Researcher: The target is a short-chain dehydrogenase from Gammaproteobacteria.

Target sequence: MKHNKLKPELPKRALVTGASTGIGLAVAQGLHKSGYTVDGIARGKPAQVSDWLTMHQIDLSKINTLPDKLRALSLDHSVLVLNAGYGRFGGLEQFSYSQIQHLLDTNLTSNVFLIKHFLPHLKRAGGGDVVIIGSESALQGGPAGAVYCASKFALRGLAQSLRADCAGNNIRVMLINPGPVATEFFAETSFEPKSGEVYSLTAEQVAESVLHAIQQPRNVVIEEINLQPMHRSFQKK

Starting minibinder: GRVELRYSPADAAKMTDEFLEAQAEADDITVDRADDGSVTFTLPASEANELIFLVWLEDGAGAPRRRPAN

Co-folded model of the target and the binder:
């Protein structure tokens, strides 16, 4: 029987990007409750530092320095949750080249670099999980959303290709595509989801789906989860 | 400045009354529902692109016609 590789004791250590608030923090908290030690990446520091969550202050948009910053991280994670990203909207011709670069680097390139960095270790350790937090905007593009939607569509393609490449190494690749989530994502926007349970997901609800995906038996991969609130309505803040 | 975003009757028909009323409650947004079924939002120019994306996200309405307002 060739199932010894399906039973390695994977370390209970996870890396979560965008971990200081919102979905990332909720995922980090859920992983801790499941027995994980968690490393977080965020641009700023959280208000709280704890024994189970070690925060690394790294600006993921700084692609030229990111490889050096990643070399300082341990390589014993069995779970990667790639959640960092932001939205910016407008006609394509209204973006500066640097705005385009910054959005693509943060939402896409940083995730590619992180997976590239950790993937050899996951293979040598006998497996692991890569969870990518996408968006409903990975599935359809809309007006004023060209760069944002392109970045989110690219994550879906990345997940699909990596899943095919990595299945033989006991590495699962999962994409979670939430609709609107009541988080700090809307802190700098002019509009937000309307108040009420039916108009937005909570970060905890998204985190529960991430944990559900990770907690499947090792022979099962949940490839993609699409989450929506029961209703969508936005209002001016 | 301010801009007007005009949605065709076909696109405006995709919007709910709840959505339109929510936007009209904002102090700096005017919502005009014309007799032909079109809808025009008047709002600060800096906020227009976000509204355009969110209308699509919520209701699937296409791009509006855009022009400067007062």

Modeller: All structures and outcomes here are computed predictions, with nothing measured in a lab.

Researcher: In the binder's helix 3, E47 touches target S190 and forms a salt bridge with K236, N49 touches G90, and F53 lies against F89, A144, G145 and C149. Briefly: E47W+N49T+F53R and predicted binding?

Modeller: Impairs it greatly, leaving no reliable pose. Losing the salt bridge and putting a charge in a largely nonpolar site could both contribute.

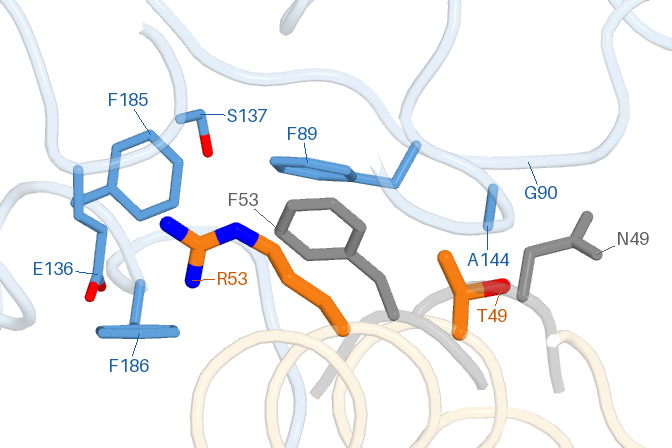
F53R and N49T near target F89, G90 and A144, with old side chains gray, new ones orange and target residues blue. Each close-up shows one of several predicted models, with close polar atoms joined by dashes; a bond that most other predictions lack is treated as absent in the text.

Researcher: Binder E58, also in helix 3, contacts target R232, S233 and F234, hydrogen bonding to the last two. What does E47D+E58M do to predicted affinity?

Modeller: Raises it, making this the best design so far. D47 keeps the salt bridge and hydrogen bonds to target S190. M58 covers the same residues without the glutamate's hydrogen bonds, so nonpolar packing may suffice there.

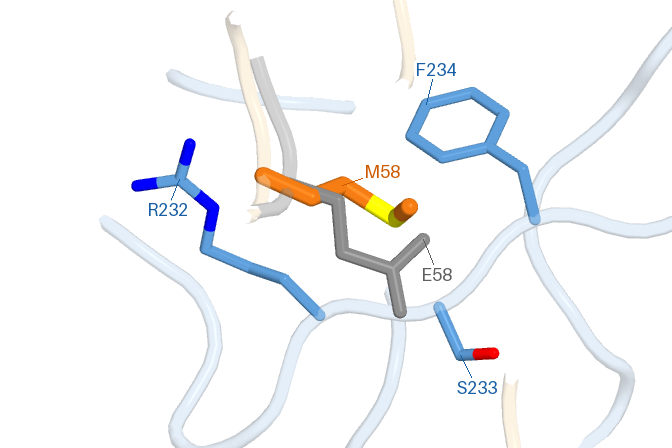
E58M beside target R232, S233 and F234.

Researcher: Binder F19, in helix 2, grazes target S233 and F234. N49 now touches F89 and G90 and hydrogen bonds to Q94, while L51, in helix 3, meets F191. Does F19L+N49D+L51F weaken or strengthen predicted binding?

Modeller: Strengthens it, and all three edits carry forward. L19 packs against target F234 and makes a backbone hydrogen bond to S233, while D49 keeps only G90. F51 spans F191 and F234, and that aromatic packing may outweigh the lost contacts.

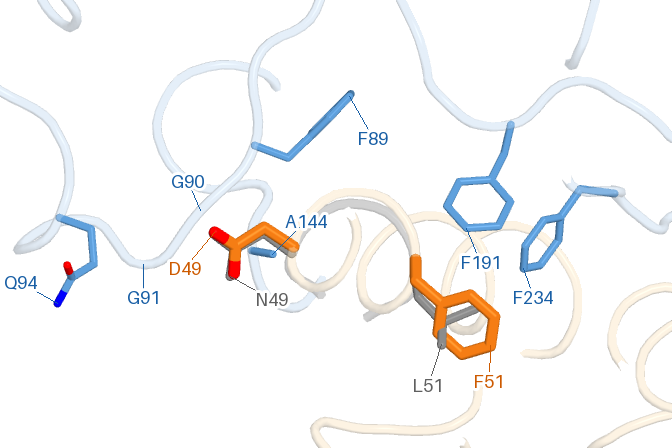
N49D and L51F with target G90, Q94, F191 and F234.

Researcher: In helix 3, binder W56 lies along target Q140 to P143, M58 touches P180 and R232 to F234, and D47 holds S190, F191 and K236. True or false: D47E+W56Y+M58F changes predicted binding very little.

Modeller: False; it deteriorates. Y56 adds hydrogen bonds to target Q140 and G141, but E47 loses the S190 hydrogen bond and F191 contact, and F58 loses a backbone bond to R232. The gains apparently don't cover the losses.

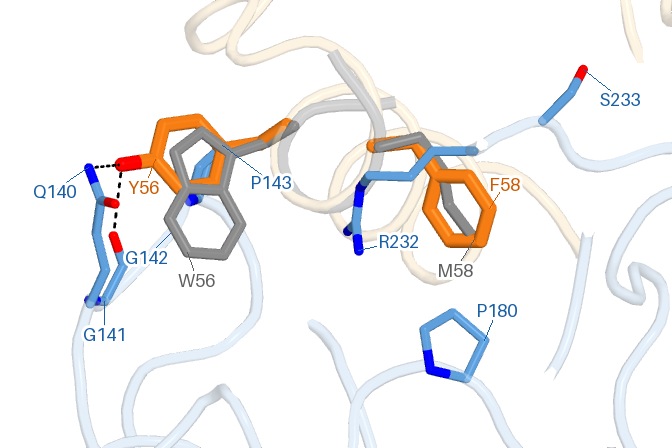
M58F and W56Y with target Q140 to P143, P180 and R232.

Researcher: Binder E50, in helix 3, touches target T189 and hydrogen bonds to the backbone of S190 and F191. Loop residue A61 has no lasting contact, and D47 pairs with K236. Up, down or flat for predicted binding with D47H+E50L+A61V?

Modeller: Far down, with no dependable pose. Removing the acid beside target K236 is a plausible cause, though E50's hydrogen bonds go too.

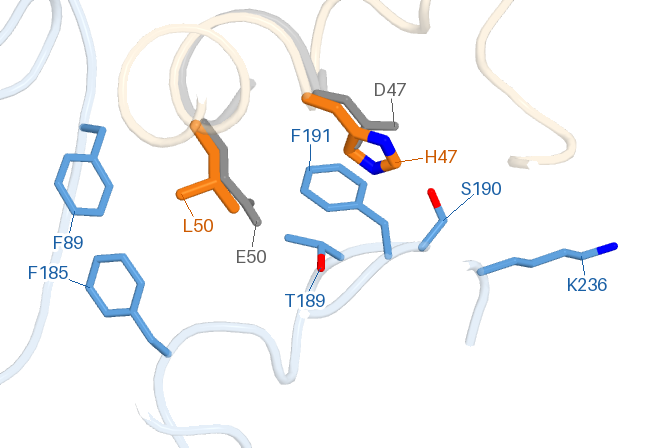
E50L and D47H near target S190, F191 and K236.

Researcher: Binder Q23, in helix 2, touches target F234 and hydrogen bonds to its backbone, while W56 covers Q140 to P143. Would ordering Q23L+W56Q+A61V give me a better predicted binder?

Modeller: No, a much worse one. L23 meets target F191 instead, Q56 reaches only G142 and P143, and V61 stays clear. Binder F51 and V55 also leave F234, suggesting that packing loosens broadly.

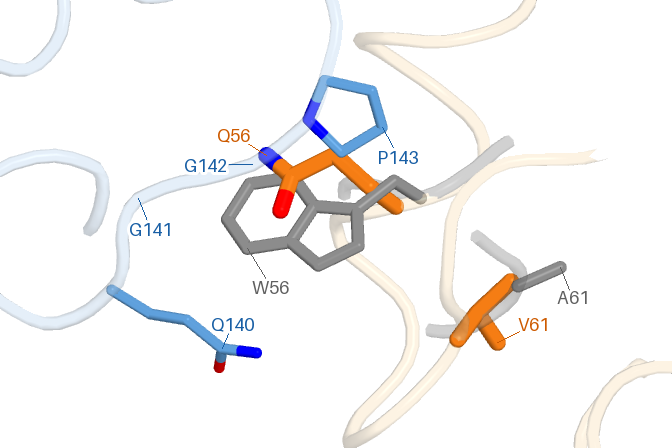
W56Q and A61V with target Q140 to P143.

Researcher: Binder Q23 and W56 keep their original side chains, and loop residue G62 just brushes target P143. Briefly: Q23W+W56N+G62T and predicted binding?

Modeller: Impairs it. W23 touches target F191 and F234 without the hydrogen bond, N56 retains only P143, and T62 adds little. A small amide probably cannot cover this glycine-rich loop as tryptophan's flat ring does.

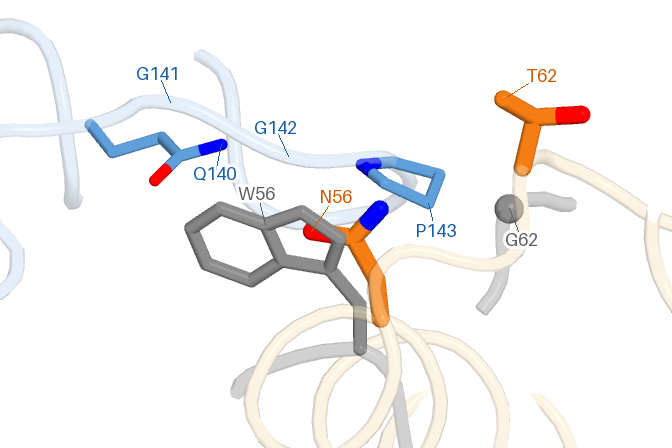
W56N and G62T with target Q140 to P143.

Researcher: Binder L19 contacts target S233 and F234, F53 sits among F89, A144, G145, Y148 and C149, and loop residue A63 touches P143. What does L19D+F53Y+A63E do to predicted affinity?

Modeller: Reduces it. D19 hydrogen bonds to target S233 but leaves F234, Y53 bonds to S137 but leaves Y148, and E63 still touches P143. Trading aromatic neighbors for polar contacts seems unfavorable here.

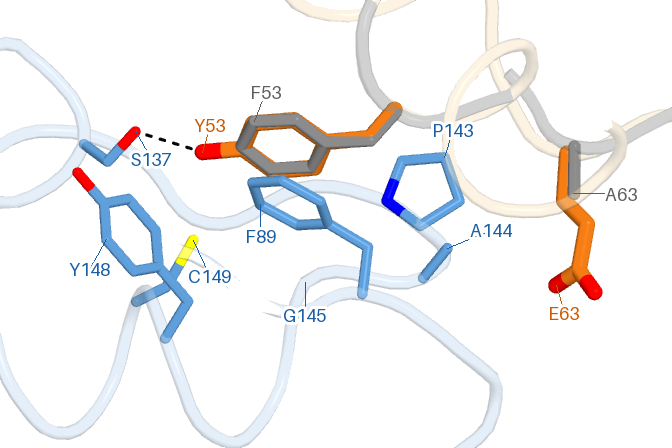
F53Y and A63E with target S137, P143 and Y148.

Researcher: Binder D59, in helix 3, scarcely reaches target R232. Does D59K weaken or strengthen predicted binding?

Modeller: Strengthens it, giving a new best design so far. K59 hydrogen bonds to the backbone of R232, and binder E18 regains a salt bridge with target K194. Lysine can donate to a backbone carbonyl, which likely suits this spot better than aspartate.

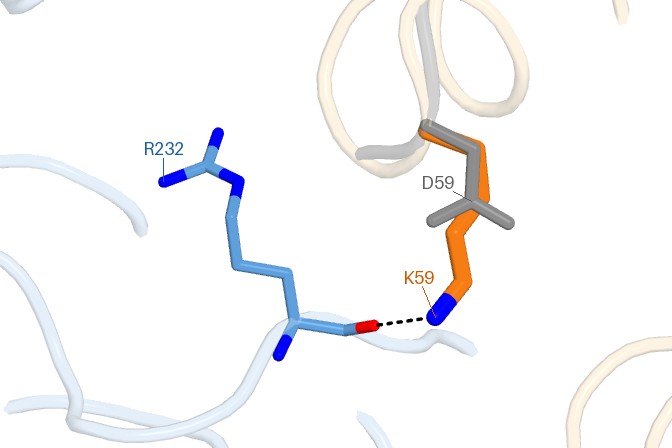
D59K beside target R232.

Researcher: Binder L54, in helix 3, packs against target F191 and F234, and Q23 bonds to F234's backbone. True or false: Q23N+L54I changes predicted binding very little.

Modeller: False; it deteriorates sharply. N23 keeps the hydrogen bond but loses its packing, I54 keeps both partners, and binder M58 leaves target S233. These small shifts don't explain so large a drop.

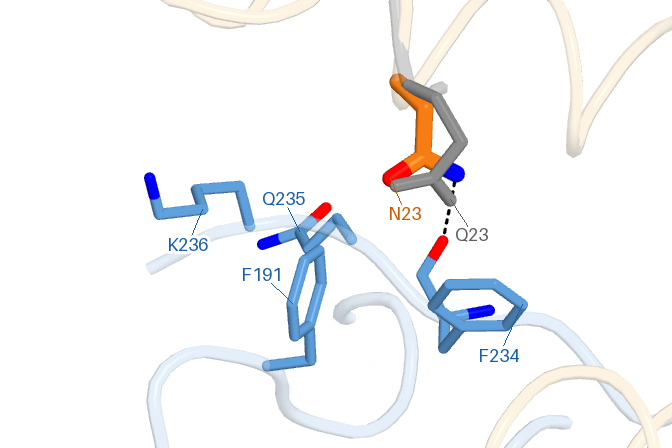
Q23N near target F234 and Q235.

Researcher: Binder E18, in helix 2, pairs with target K194 and hydrogen bonds to S233. Up, down or flat for predicted binding with E18D?

Modeller: About flat, so E18 stays. D18 loses the salt bridge but hydrogen bonds to target Y199 and, through its backbone, S233. These polar contacts appear interchangeable.

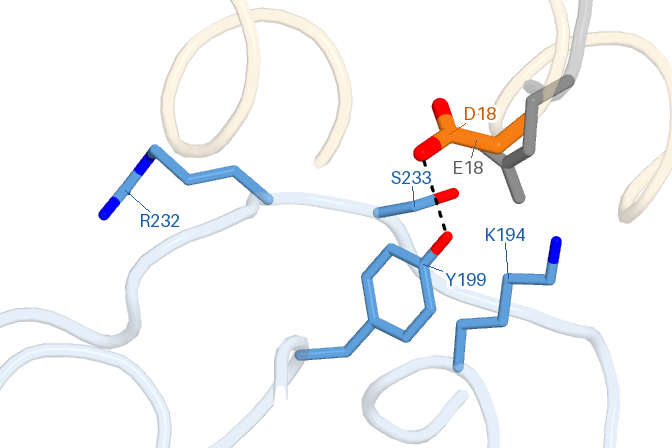
E18D with target K194, Y199 and S233.

Researcher: Binder D28, in a loop, and D47 both form salt bridges with target K236. Would ordering D28E+D47R give me a better predicted binder?

Modeller: No, a far worse one, without a credible pose. E28 stays acidic, so R47 repelling that lysine is the likelier culprit.

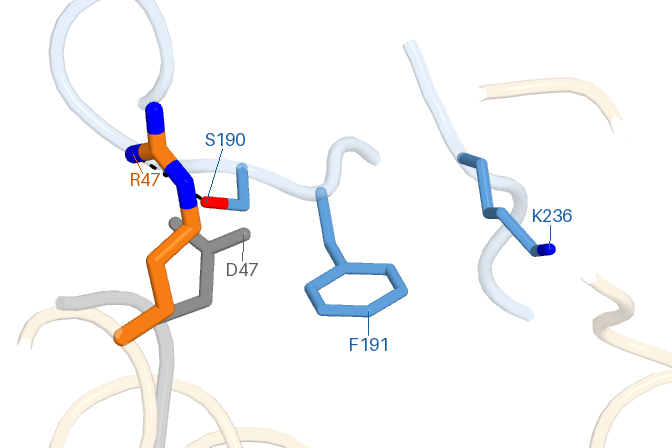
D47R near target S190, F191 and K236.

Researcher: In helix 2, binder A22 skims target F234 and Q23 bonds to its backbone, while E50 bonds to the backbone of S190 and F191. Briefly: A22N+Q23M+E50I and predicted binding?

Modeller: Improves it, and this becomes the best design so far. N22 hydrogen bonds to target S233 and F234's backbone, while M23 packs against F234 and Q235. I50 nestles among F89, F185, T189 and F191. Plausibly N22 takes over Q23's polar role while isoleucine suits its aromatic surroundings, but no edit is isolated.

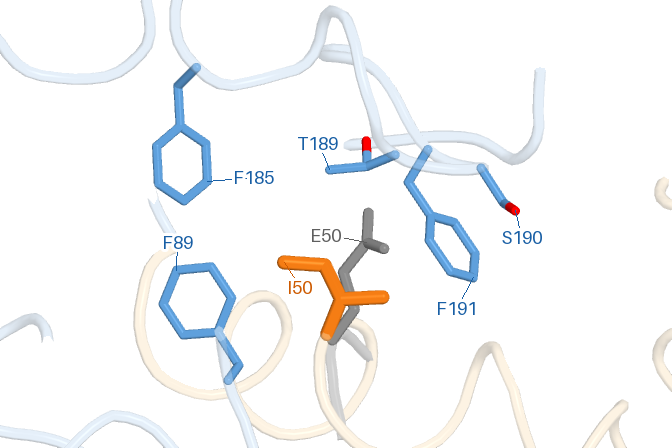
E50I among target F89, F185, T189 and F191.

Researcher: Binder A63 rests against target P143. What does A63H do to predicted affinity?

Modeller: Reduces it greatly. H63 hardly touches P143, and binder K59 loses target S233. The ring may fit poorly where a methyl sits comfortably, though the contacts explain little of the drop.

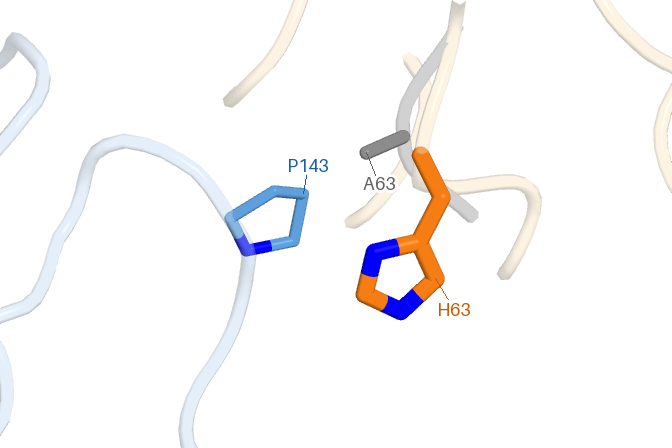
A63H beside target P143.

Researcher: Binder L19 touches target F234, and L54 touches F186, F191 and F234. L57, in helix 3, meets E136 and bonds through its backbone to R232. Does L19V+L54A+L57N weaken or strengthen predicted binding?

Modeller: Weakens it severely. V19 keeps target F234 and N57 adds hydrogen bonds to E136 and R232, but A54 loses F191 and binder F53 leaves Y148. Smaller side chains probably underfill the interface.

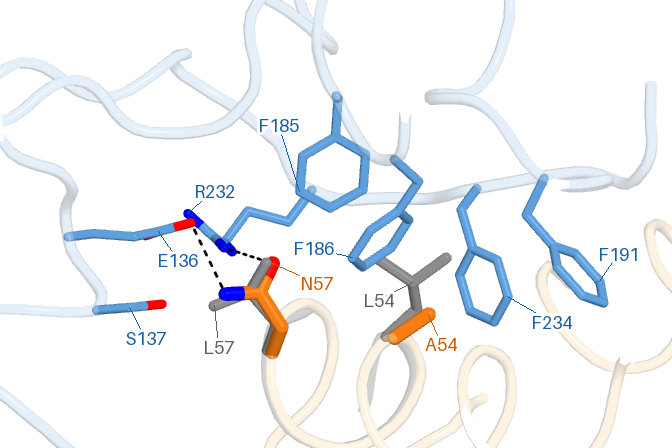
L57N and L54A with target E136, F186, F191 and R232.

Researcher: Binder F51 spans target F191 and F234, F53 contacts F89, G145, Y148, C149 and F185, and K59 holds R232 and S233. True or false: F51Y+F53L+K59R changes predicted binding very little.

Modeller: False; it deteriorates drastically, and the pose becomes uncertain. Losing F53's ring or adding a hydroxyl among phenylalanines could be responsible, though R59 can't be excluded.

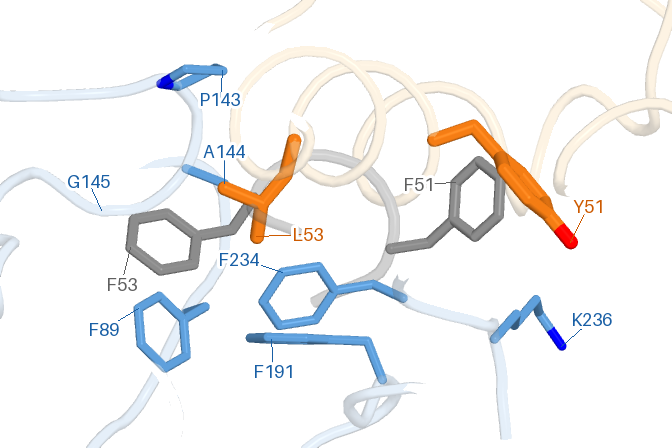
F53L and F51Y with target F89, G145, F191 and F234.

Researcher: Binder F53 occupies that same site, and W56 covers target Q140 to P143. Up, down or flat for predicted binding with F53V+W56L?

Modeller: Steeply down, with no trustworthy pose. Both replacements are hydrophobic, so ring size and shape probably matter too.

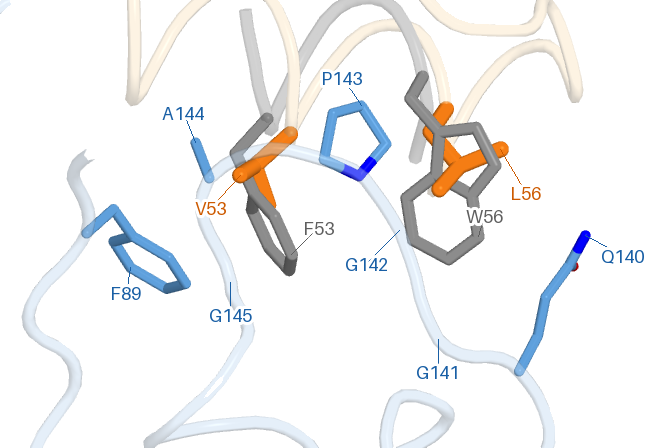
F53V and W56L with target F89 and Q140 to G145.

Researcher: Binder D49 touches target F89 and G90, F51 meets F191 and F234, and L57 contacts E136 and R232. Would ordering D49E+F51A+L57A give me a better predicted binder?

Modeller: No, a much worse one, lacking a convincing pose. The alanines likely remove too much packing surface.

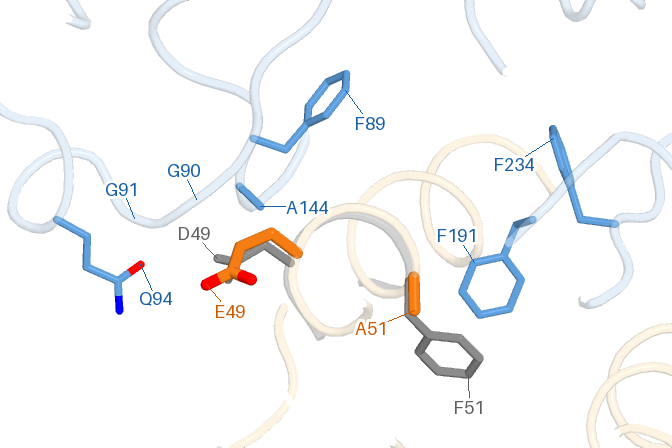
D49E and F51A with target F89, G90, F191 and F234.

Researcher: Which design is best overall, and what does this target want?

Modeller: The best carries F19L+A22N+Q23M+E47D+N49D+E50I+L51F+E58M+D59K. It has a confidently modelled interface and is predicted to bind far better than the start.

Final sequence: GRVELRYSPADAAKMTDELLENMAEADDITVDRADDGSVTFTLPASDADIFIFLVWLMKGAGAPRRRPAN

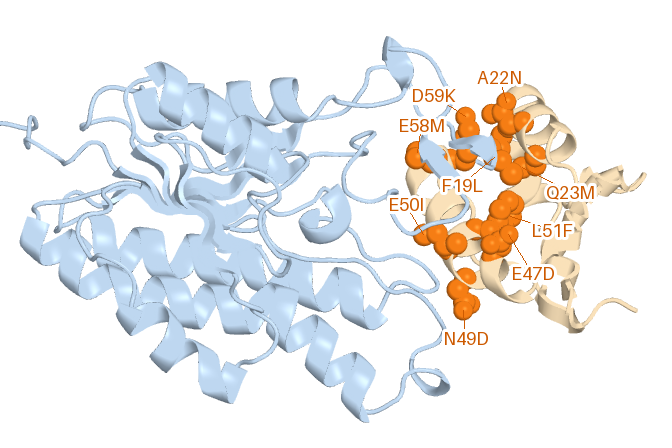
The final complex, with the target pale blue, the binder pale orange and changed side chains as orange spheres.

The predictions favor a hydrophobic helix 3. Binder I50, F51, L54 and M58 pack against target phenylalanines 89, 185, 186, 191 and 234, with L19 and M23 adding cover on F234. Binder F53 fills the site by target Y148, and W56 lies along Q140 to P143.

Around that core, they favor an acid at binder 47, alongside D28, facing target K236, plus N22 and K59 bonding to the target's backbone. Either acid serves at binder 18, and alanine suits 63.

They disfavor losing the acid at 47, replacing F53 or W56, shrinking core side chains, and exchanging packing for extra hydrogen bonds, although those lessons rest on edits made in combination.